User: The site I'm looking at features a phenylalanine on a helix of a UPF0033 domain-containing protein from unclassified Desulfobacteraceae. My binder is a nanobody, numbered sequentially rather than by an antibody scheme.

Target: MLQKNIHHLDIRGAIAPITFLQVNRAFREMKHGEILEIQGDDADTRQDIFQVMNMFHYQIVGIEDRKTFFRICLKKR

Starting nanobody: EVQLVESGGGTVQPGGSLRLSCEVSGTFFSILNSGWDRQAPGKQRELVATINGGGSTLYADSVKGRFAISRDKDKNTVYLEMNNLKPEDTAVYYCDVDVINRRTGEFSNSWGQGTQVTVSS

Modelled complex:
């Protein structure tokens, strides 16, 4: 089985619209089947990810919650 | 946490039709992305169809023109219309939804337990 490329994006501390642009750009540049791992830290970051998710075909394949951040893994379809 | 109830599977002859339904229930949730995967015996799980938050659809090549995904936002239900069914479509079909909790902002992914579709002569 070929190992999928995993892309990492840390947007903790970033603010809109920069967070939206970073997530959007990262996802657009990925190939189908690749995974984007996003680290965020607050409600504004979650909202920006949500806005991007509405525009692409993806699957959530991982979610972690920690006291100081969260991590979400999106597989591009 | 959401719950998924899949229905509409069964046994049909080649050329037949089935409609799968996936009703999503829970509190404080919105569906972000939904779709159907399938797994035939001895094969890997594969994408069948998805519909995103904006209403755009994506299909596997093997089902294009025969299957149609749709959703009813008022009923939180995702449908897969399967027409001109072939023996190769025999598989367990799984509903997959990505949701956000409107109260907490937390994301989650939920899978159904699967519904069997069998196409036999």
């Amino acid at each position: 089985m070929l190992q999928k490329n995993i892309h990492h994006l840390d947007i903790r501390g970033a603010i809109a619209p920069i967070t939206f642009l970073q997530v959007n750009r990262a996802f657009r540049e990925m190939k189908h089947g690749e995974i984007l791992e996003i680290q965020g830290d607050d409600a504004d970051t979650r909202q920006d990810i949500f806005q991007v998710m509405n525009m692409f075909h993806y699957q959530i394949v991982g979610i972690e919650d920690r006291k100081t951040f969260f991590r979400i893994c999106l597989k591009k379809r | 946490e959401v719950q998924l109830v899949e229905s509409g599977g069964g046994t049909v002859q080649p050329g037949g039709s089935l409609r799968l339904s996936c009703e999503v229930s829970g509190t404080f949730f919105s569906i972000l992305n939904s779709g159907w995967d399938r797994q035939a015996p001895g094969k890997q799980r594969e994408l069948v169809a998805t519909i995103n938050g904006g209403g755009s659809t994506l299909y596997a090549d093997s089902v294009k023109g025969r299957f149609a995904i749709s959703r009813d936002k008022d009923k939180n239900t995702v449908y897969l219309e399967m027409n001109n069914l072939k023996p190769e479509d025999t598989a367990v079909y799984y509903c997959d939804v990505d949701v956000i909790n409107r109260r907490t902002g937390e994301f989650s992914n939920s899978w159904g337990q699967g519904t069997q579709v069998t196409v036999s002569s």

How does the nanobody sit?

Model: Every structure and binding outcome here is computed, not measured. CDR1 and CDR3 meet that phenylalanine, the target's Phe50. CDR2 lies by the target's His57, and the framework reaches its Arg77. This design is the first baseline, the best so far against which each variant is compared.

User: The binder's Asn33 in CDR1 packs against target Tyr58 and hydrogen-bonds to its backbone, while Gly105 in CDR3 makes a backbone hydrogen bond to target Arg46. Is N33D with G105P deleterious?

Model: Yes, it is predicted to be, and no reliable pose emerges. Aspartate loses the amide's hydrogen-bond donor and proline restricts the loop, so either could be responsible.

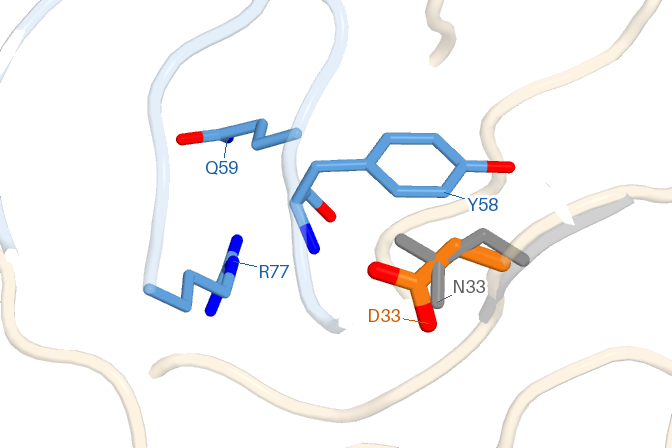
N33D is laid onto the earlier design's pose near target Tyr58, Gln59 and Arg77, with the old side chain gray, the new one orange and target residues blue. Here and below, any dashes link polar atoms that lie close in one sampled model; some don't hold up in repeat predictions, and the text doesn't count them.

User: Does N33H with S56Q weaken binding? Binder Asn33 contacts Tyr58 as before, and Ser56 in CDR2 hydrogen-bonds to target His57.

Model: No, it greatly strengthens predicted binding, and this becomes the baseline. His33 keeps the Tyr58 contacts and adds packing against His57, while Gln56 only grazes the target. Binder Asn52 and Gly53 gain hydrogen bonds to the backbone of target Asn54. A ring that both packs and hydrogen-bonds plausibly helps, though the changes aren't separated.

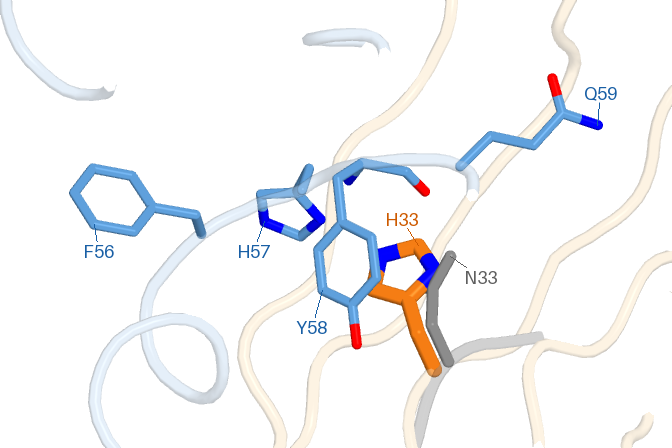
N33H is shown with target Phe56, His57, Tyr58 and Gln59.

User: Would ordering H33I give me a better binder? It replaces that histidine, with its His57 and Tyr58 contacts.

Model: No, a worse one is expected. Isoleucine still packs against both but cannot make the side-chain hydrogen bond to Tyr58's backbone, suggesting that packing alone falls short here.

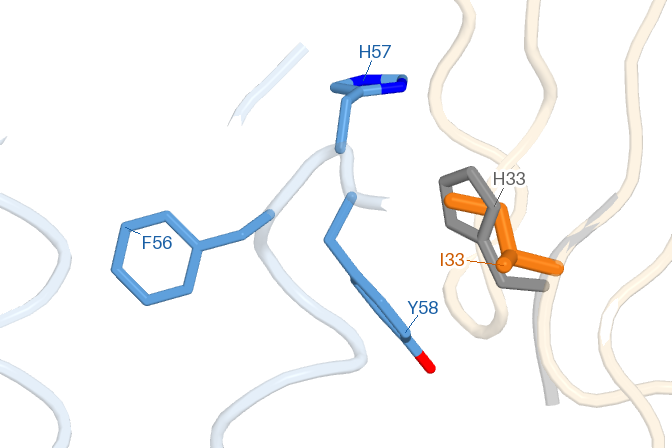
H33I is shown with target Phe56, His57 and Tyr58.

User: Binder Leu32 in CDR1 rests on target Phe50, and Gly54 in CDR2 shares a backbone hydrogen bond with target Asn54. Is L32I with G54M a gain or a loss?

Model: Seemingly a large loss, with no dependable modelled pose. Isoleucine branches closer to the backbone than leucine, and methionine may strain a turn that suits glycine. Either could spoil the fit.

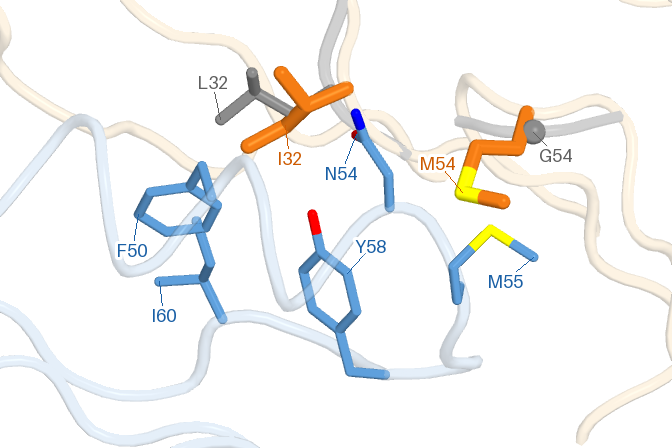
L32I and G54M are laid onto the earlier design's pose near target Phe50, Asn54, Met55 and Tyr58.

User: The binder's Glu106 in CDR3 only brushes target Asp65, another acid. Is E106Y deleterious?

Model: Yes, according to the prediction. Tyrosine packs against target Arg46, Asp65 and Arg66 and removes the like charge, so the contacts don't explain the loss.

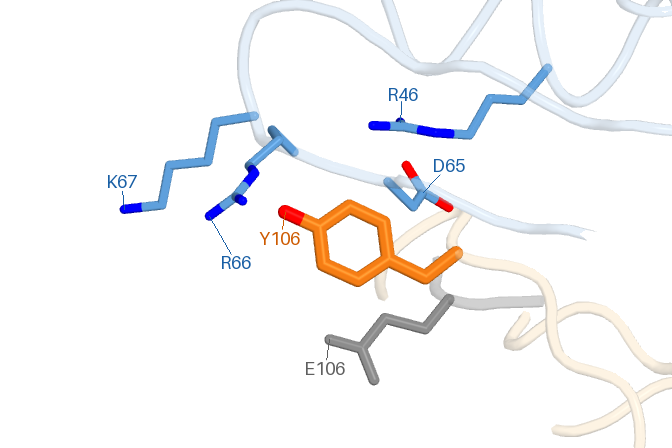
E106Y is shown with target Arg46, Asp65, Arg66 and Lys67.

User: Does L32V with F107L weaken binding? Binder Leu32 touches target Phe50, and Phe107 in CDR3 packs against target Arg46, Phe50, Ile60 and Ile72.

Model: Yes, predicted binding falls sharply, and the pose is uncertain. Both changes reshape side chains meeting Phe50. Valine may be too short at position 32, but the pair can't assign blame.

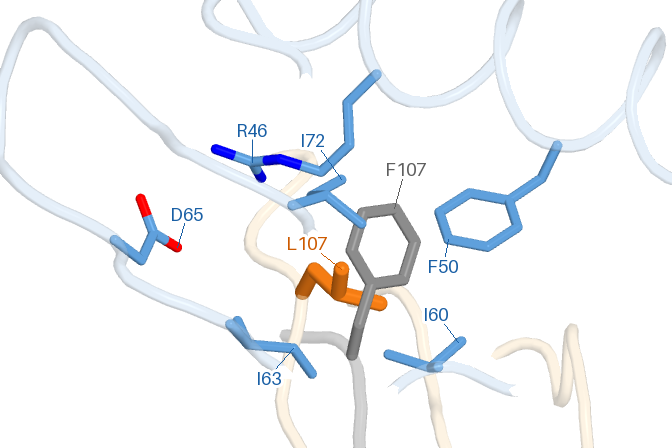
F107L is shown with target Arg46, Phe50, Ile60 and Ile72.

User: Binder Ile51 in CDR2 grazes target His57, and Asp96 in CDR3 now packs against and hydrogen-bonds to target Gln59. Would ordering I51L with D96N give me a better binder?

Model: Yes, a better one is predicted, and both changes join the baseline. Leu51 still only grazes His57, Asn96 makes little contact with Gln59, and binder Leu58 stops packing against target Arg77. These contacts offer no explanation for the gain.

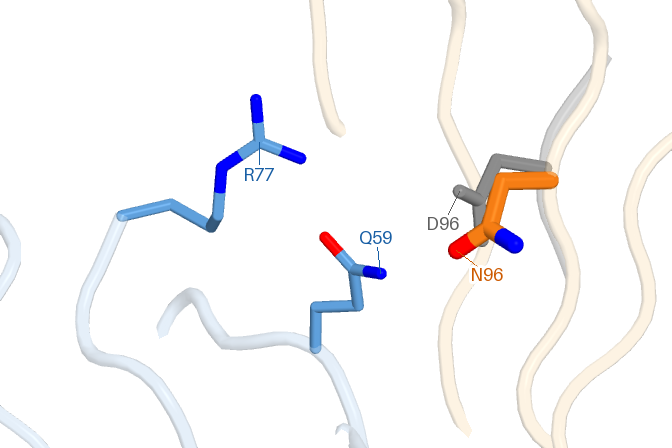
D96N is shown with target Gln59 and Arg77.

User: Is T50I with G105A a gain or a loss? The binder's Thr50 in CDR2 hydrogen-bonds to target His57, and its Gly105 lightly touches target Arg46.

Model: A heavy predicted loss, without a trustworthy pose. Isoleucine removes the hydroxyl that bonds to His57, and alanine may restrict the CDR3 turn. Both variants replacing Gly105 fare poorly, though neither isolates it.

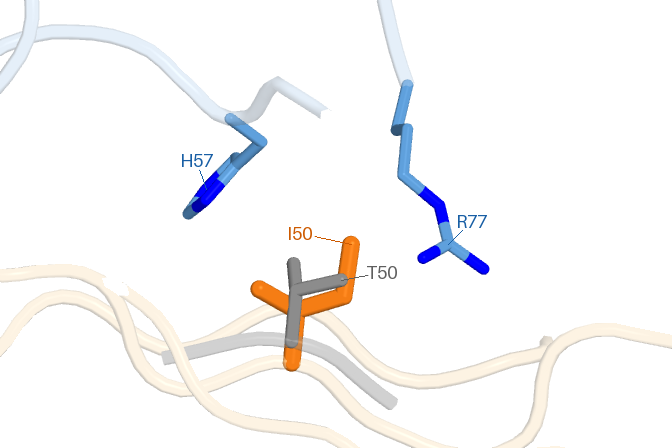
T50I is shown with target His57 and Arg77.

User: Is F107V alone deleterious? The binder's phenylalanine lies against target Arg46, Phe50, Ile60 and Ile72.

Model: No, it is predicted to be strongly advantageous, and it becomes the baseline. Valine keeps those partners and adds target Ile63, while binder Thr104 gains a backbone hydrogen bond to Arg46. A compact side chain probably lets CDR3 settle closer to this hydrophobic patch. The earlier loss with F107L may therefore owe more to its companion, L32V.

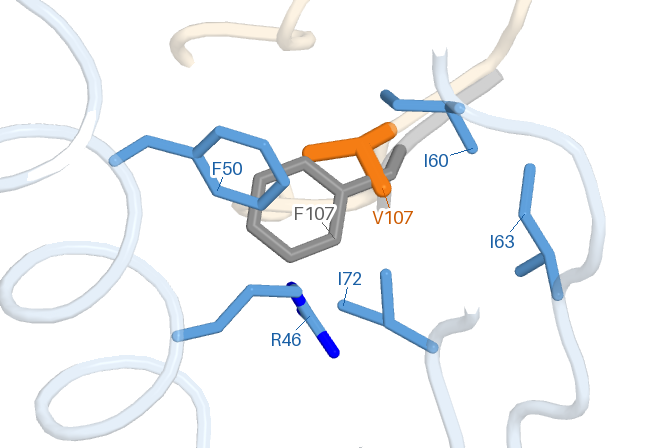
F107V is shown with target Arg46, Phe50, Ile60, Ile63 and Ile72.

User: Binder Leu32 still leans on target Phe50, and Ser108 in CDR3 skims target Ile60 and Ile63. Does L32S with S108H weaken binding?

Model: Yes, substantially in the prediction. Ser32 leaves Phe50 and only brushes target Asn54 and Tyr58, while His108 grazes Ile63. Binder Asp98 loses its packing against Tyr58 and Gln59 and its hydrogen bond to Ile60's backbone. Lost hydrophobic contact is a likely contributor, though His108 may matter too.

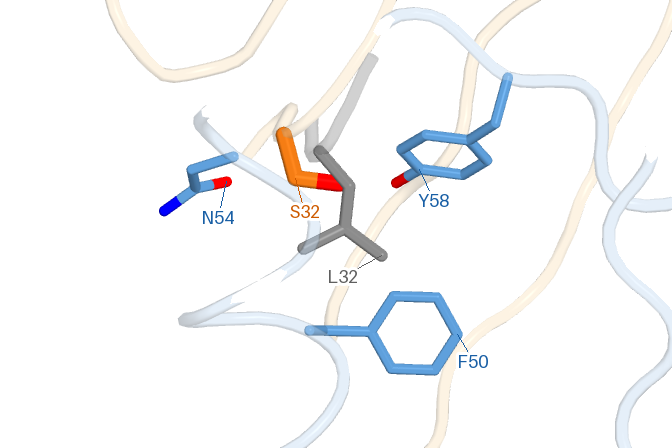
L32S is shown with target Phe50, Asn54 and Tyr58.

User: Would ordering L32Q with L58Y give me a better binder? Binder Leu32 packs against target Phe50, and binder Leu58 in CDR2 against target His57.

Model: No, it is expected to be much worse. The new tyrosine keeps the His57 contact, but Gln32 makes only glancing contact with Phe50. A polar amide probably suits that ring poorly, although the tyrosine could share the blame.

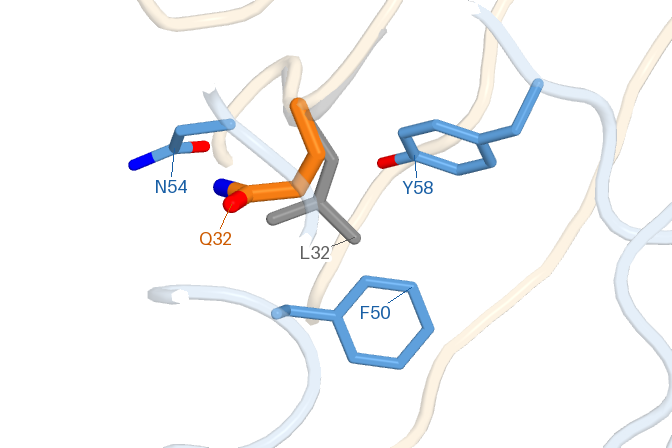
L32Q is shown with target Phe50, Asn54 and Tyr58.

User: Binder Leu51 grazes target His57, and Asn109 in CDR3 packs against target Ile60. Is L51Y with N109D a gain or a loss?

Model: A loss, as modelled. Tyr51 has no steady target contact, and Asp109 stays against Ile60. Binder Asp98 again loses its hold on target Tyr58, Gln59 and Ile60. A new negative charge near Asp98 could unsettle the loop, but the tyrosine's effect isn't separated.

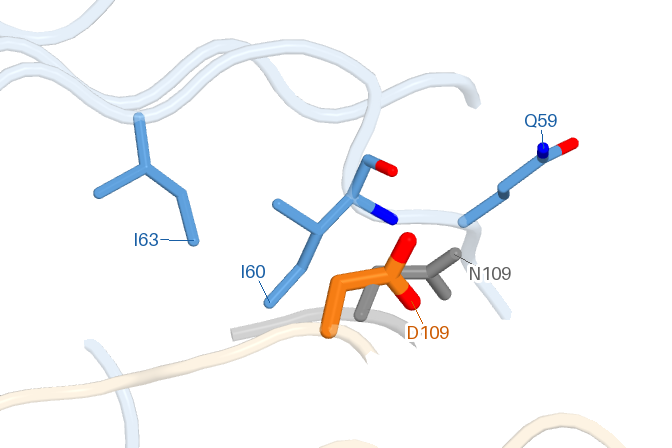
N109D is shown with target Gln59, Ile60 and Ile63.

User: Is L58S deleterious by itself? That binder leucine rests against target His57.

Model: Yes, it is computed to bind less well. Serine still touches His57, and binder Thr50 now packs there too. The smaller, polar side chain probably covers the ring less effectively than leucine.

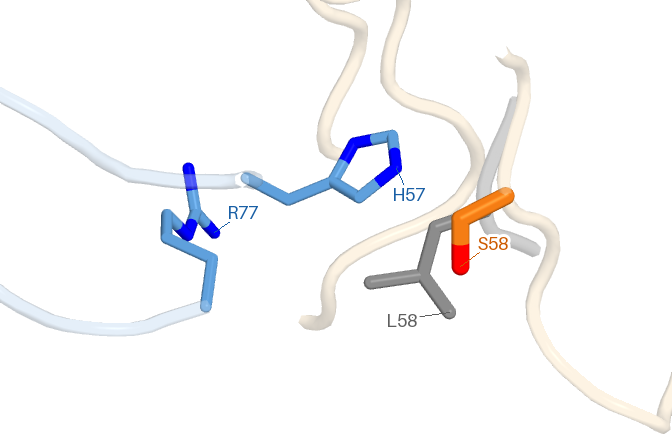
L58S is shown with target His57 and Arg77.

User: Does L32W, replacing only the binder leucine on target Phe50, weaken binding?

Model: Yes, predicted binding drops steeply. Tryptophan packs against target Phe50 and Gln51, but binder His33 loses its packing against His57. Binder Asp98 bonds to target Tyr58 instead of Ile60's backbone. The bulky ring seems to displace neighbouring contacts, suggesting that shape matters as well as hydrophobicity.

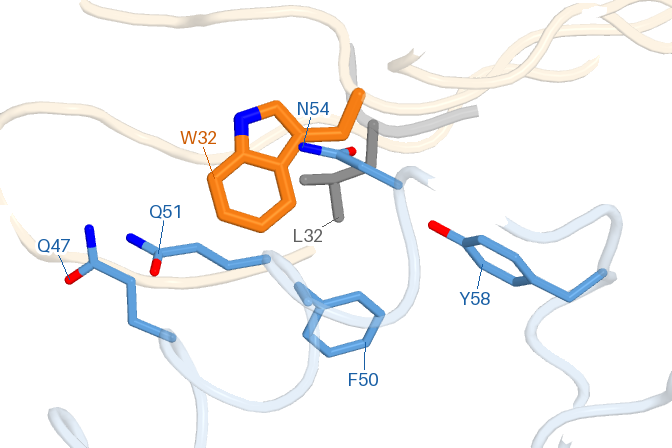
L32W is shown with target Phe50, Gln51, Asn54 and Tyr58.

User: Binder Asn52 in CDR2 packs against target Asn54 and His57 and hydrogen-bonds to Asn54's backbone. Binder Leu58 also meets His57. Would ordering N52D with L58A give me a better binder?

Model: No, a far worse one is predicted, with no convincing pose. Aspartate cannot normally donate a hydrogen bond to a backbone carbonyl, and alanine offers His57 little surface. Both may contribute.

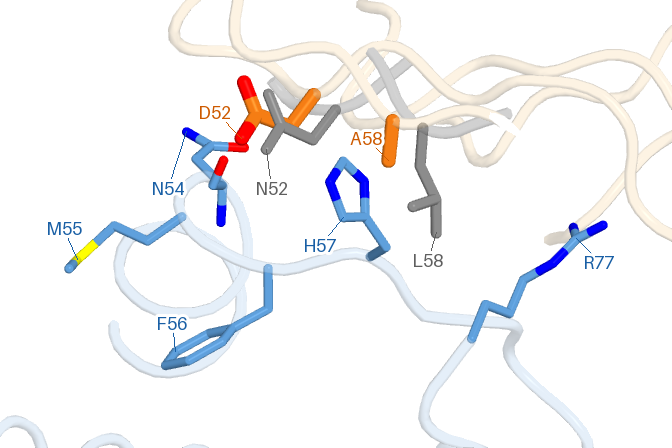
N52D and L58A are shown with target Asn54, Phe56, His57 and Arg77.

User: Is L32R with L58I a gain or a loss? These binder leucines contact target Phe50 and His57, respectively.

Model: Seemingly a large loss in predicted binding. Ile58 still packs against His57, but Arg32 gives up Phe50 for a hydrogen bond to target Asn54. The bonds from binder Asp98 to Ile60's backbone and from Thr104 to Arg46 disappear. The new polar contact probably cannot replace leucine's fit, though L58I isn't tested alone.

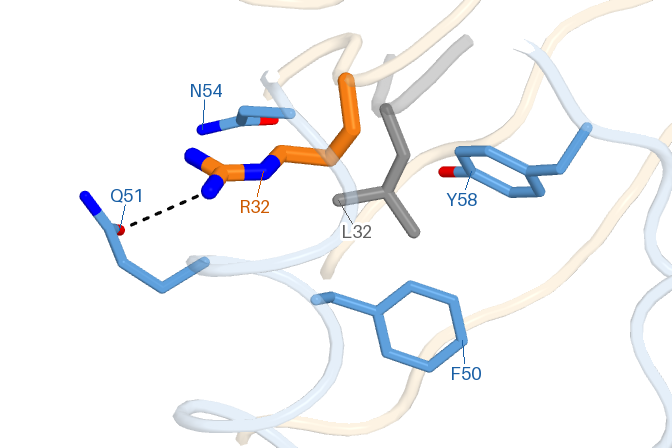
L32R is shown with target Phe50, Gln51, Asn54 and Tyr58.

User: Which design is best overall?

Model: The one carrying N33H, I51L, S56Q, D96N and F107V. It is predicted to bind far better than the start, with a confidently modelled interface.

Final nanobody: EVQLVESGGGTVQPGGSLRLSCEVSGTFFSILHSGWDRQAPGKQRELVATLNGGGQTLYADSVKGRFAISRDKDKNTVYLEMNNLKPEDTAVYYCNVDVINRRTGEVSNSWGQGTQVTVSS

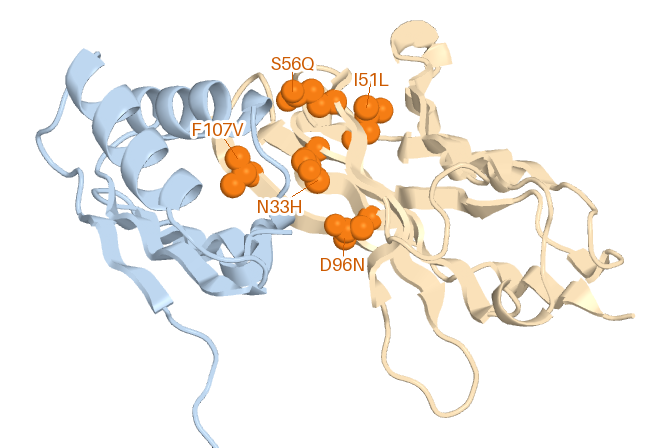
The whole final complex shows the target in pale blue, the binder in pale orange and the side chains that differ from the start as orange spheres.

User: What does this target want from a binder?

Model: The predictions favor well-fitted hydrophobic side chains around the target's Phe50: leucine at binder position 32, and a compact valine at 107 that also reaches Ile60, Ile63 and Ile72. Every variant replacing Leu32 does much worse, though only tryptophan is tested alone.

Along the target's stretch from Asn54 to Ile60, they favor packing combined with hydrogen bonds. Binder His33, Asn52 and Asp98 bond to the target's backbone, while binder Thr50 and Leu58 hold His57. The framework's Asp37 forms a salt bridge with target Arg77, though no variant tests it.

They argue against extra bulk at binder position 32, isoleucine at 33, serine at 58 and tyrosine at 106. More tentatively, since the evidence comes from paired changes, they favor keeping the binder's Gly54 and Gly105 and avoiding polar side chains at 32 and new acids at 33, 52 and 109.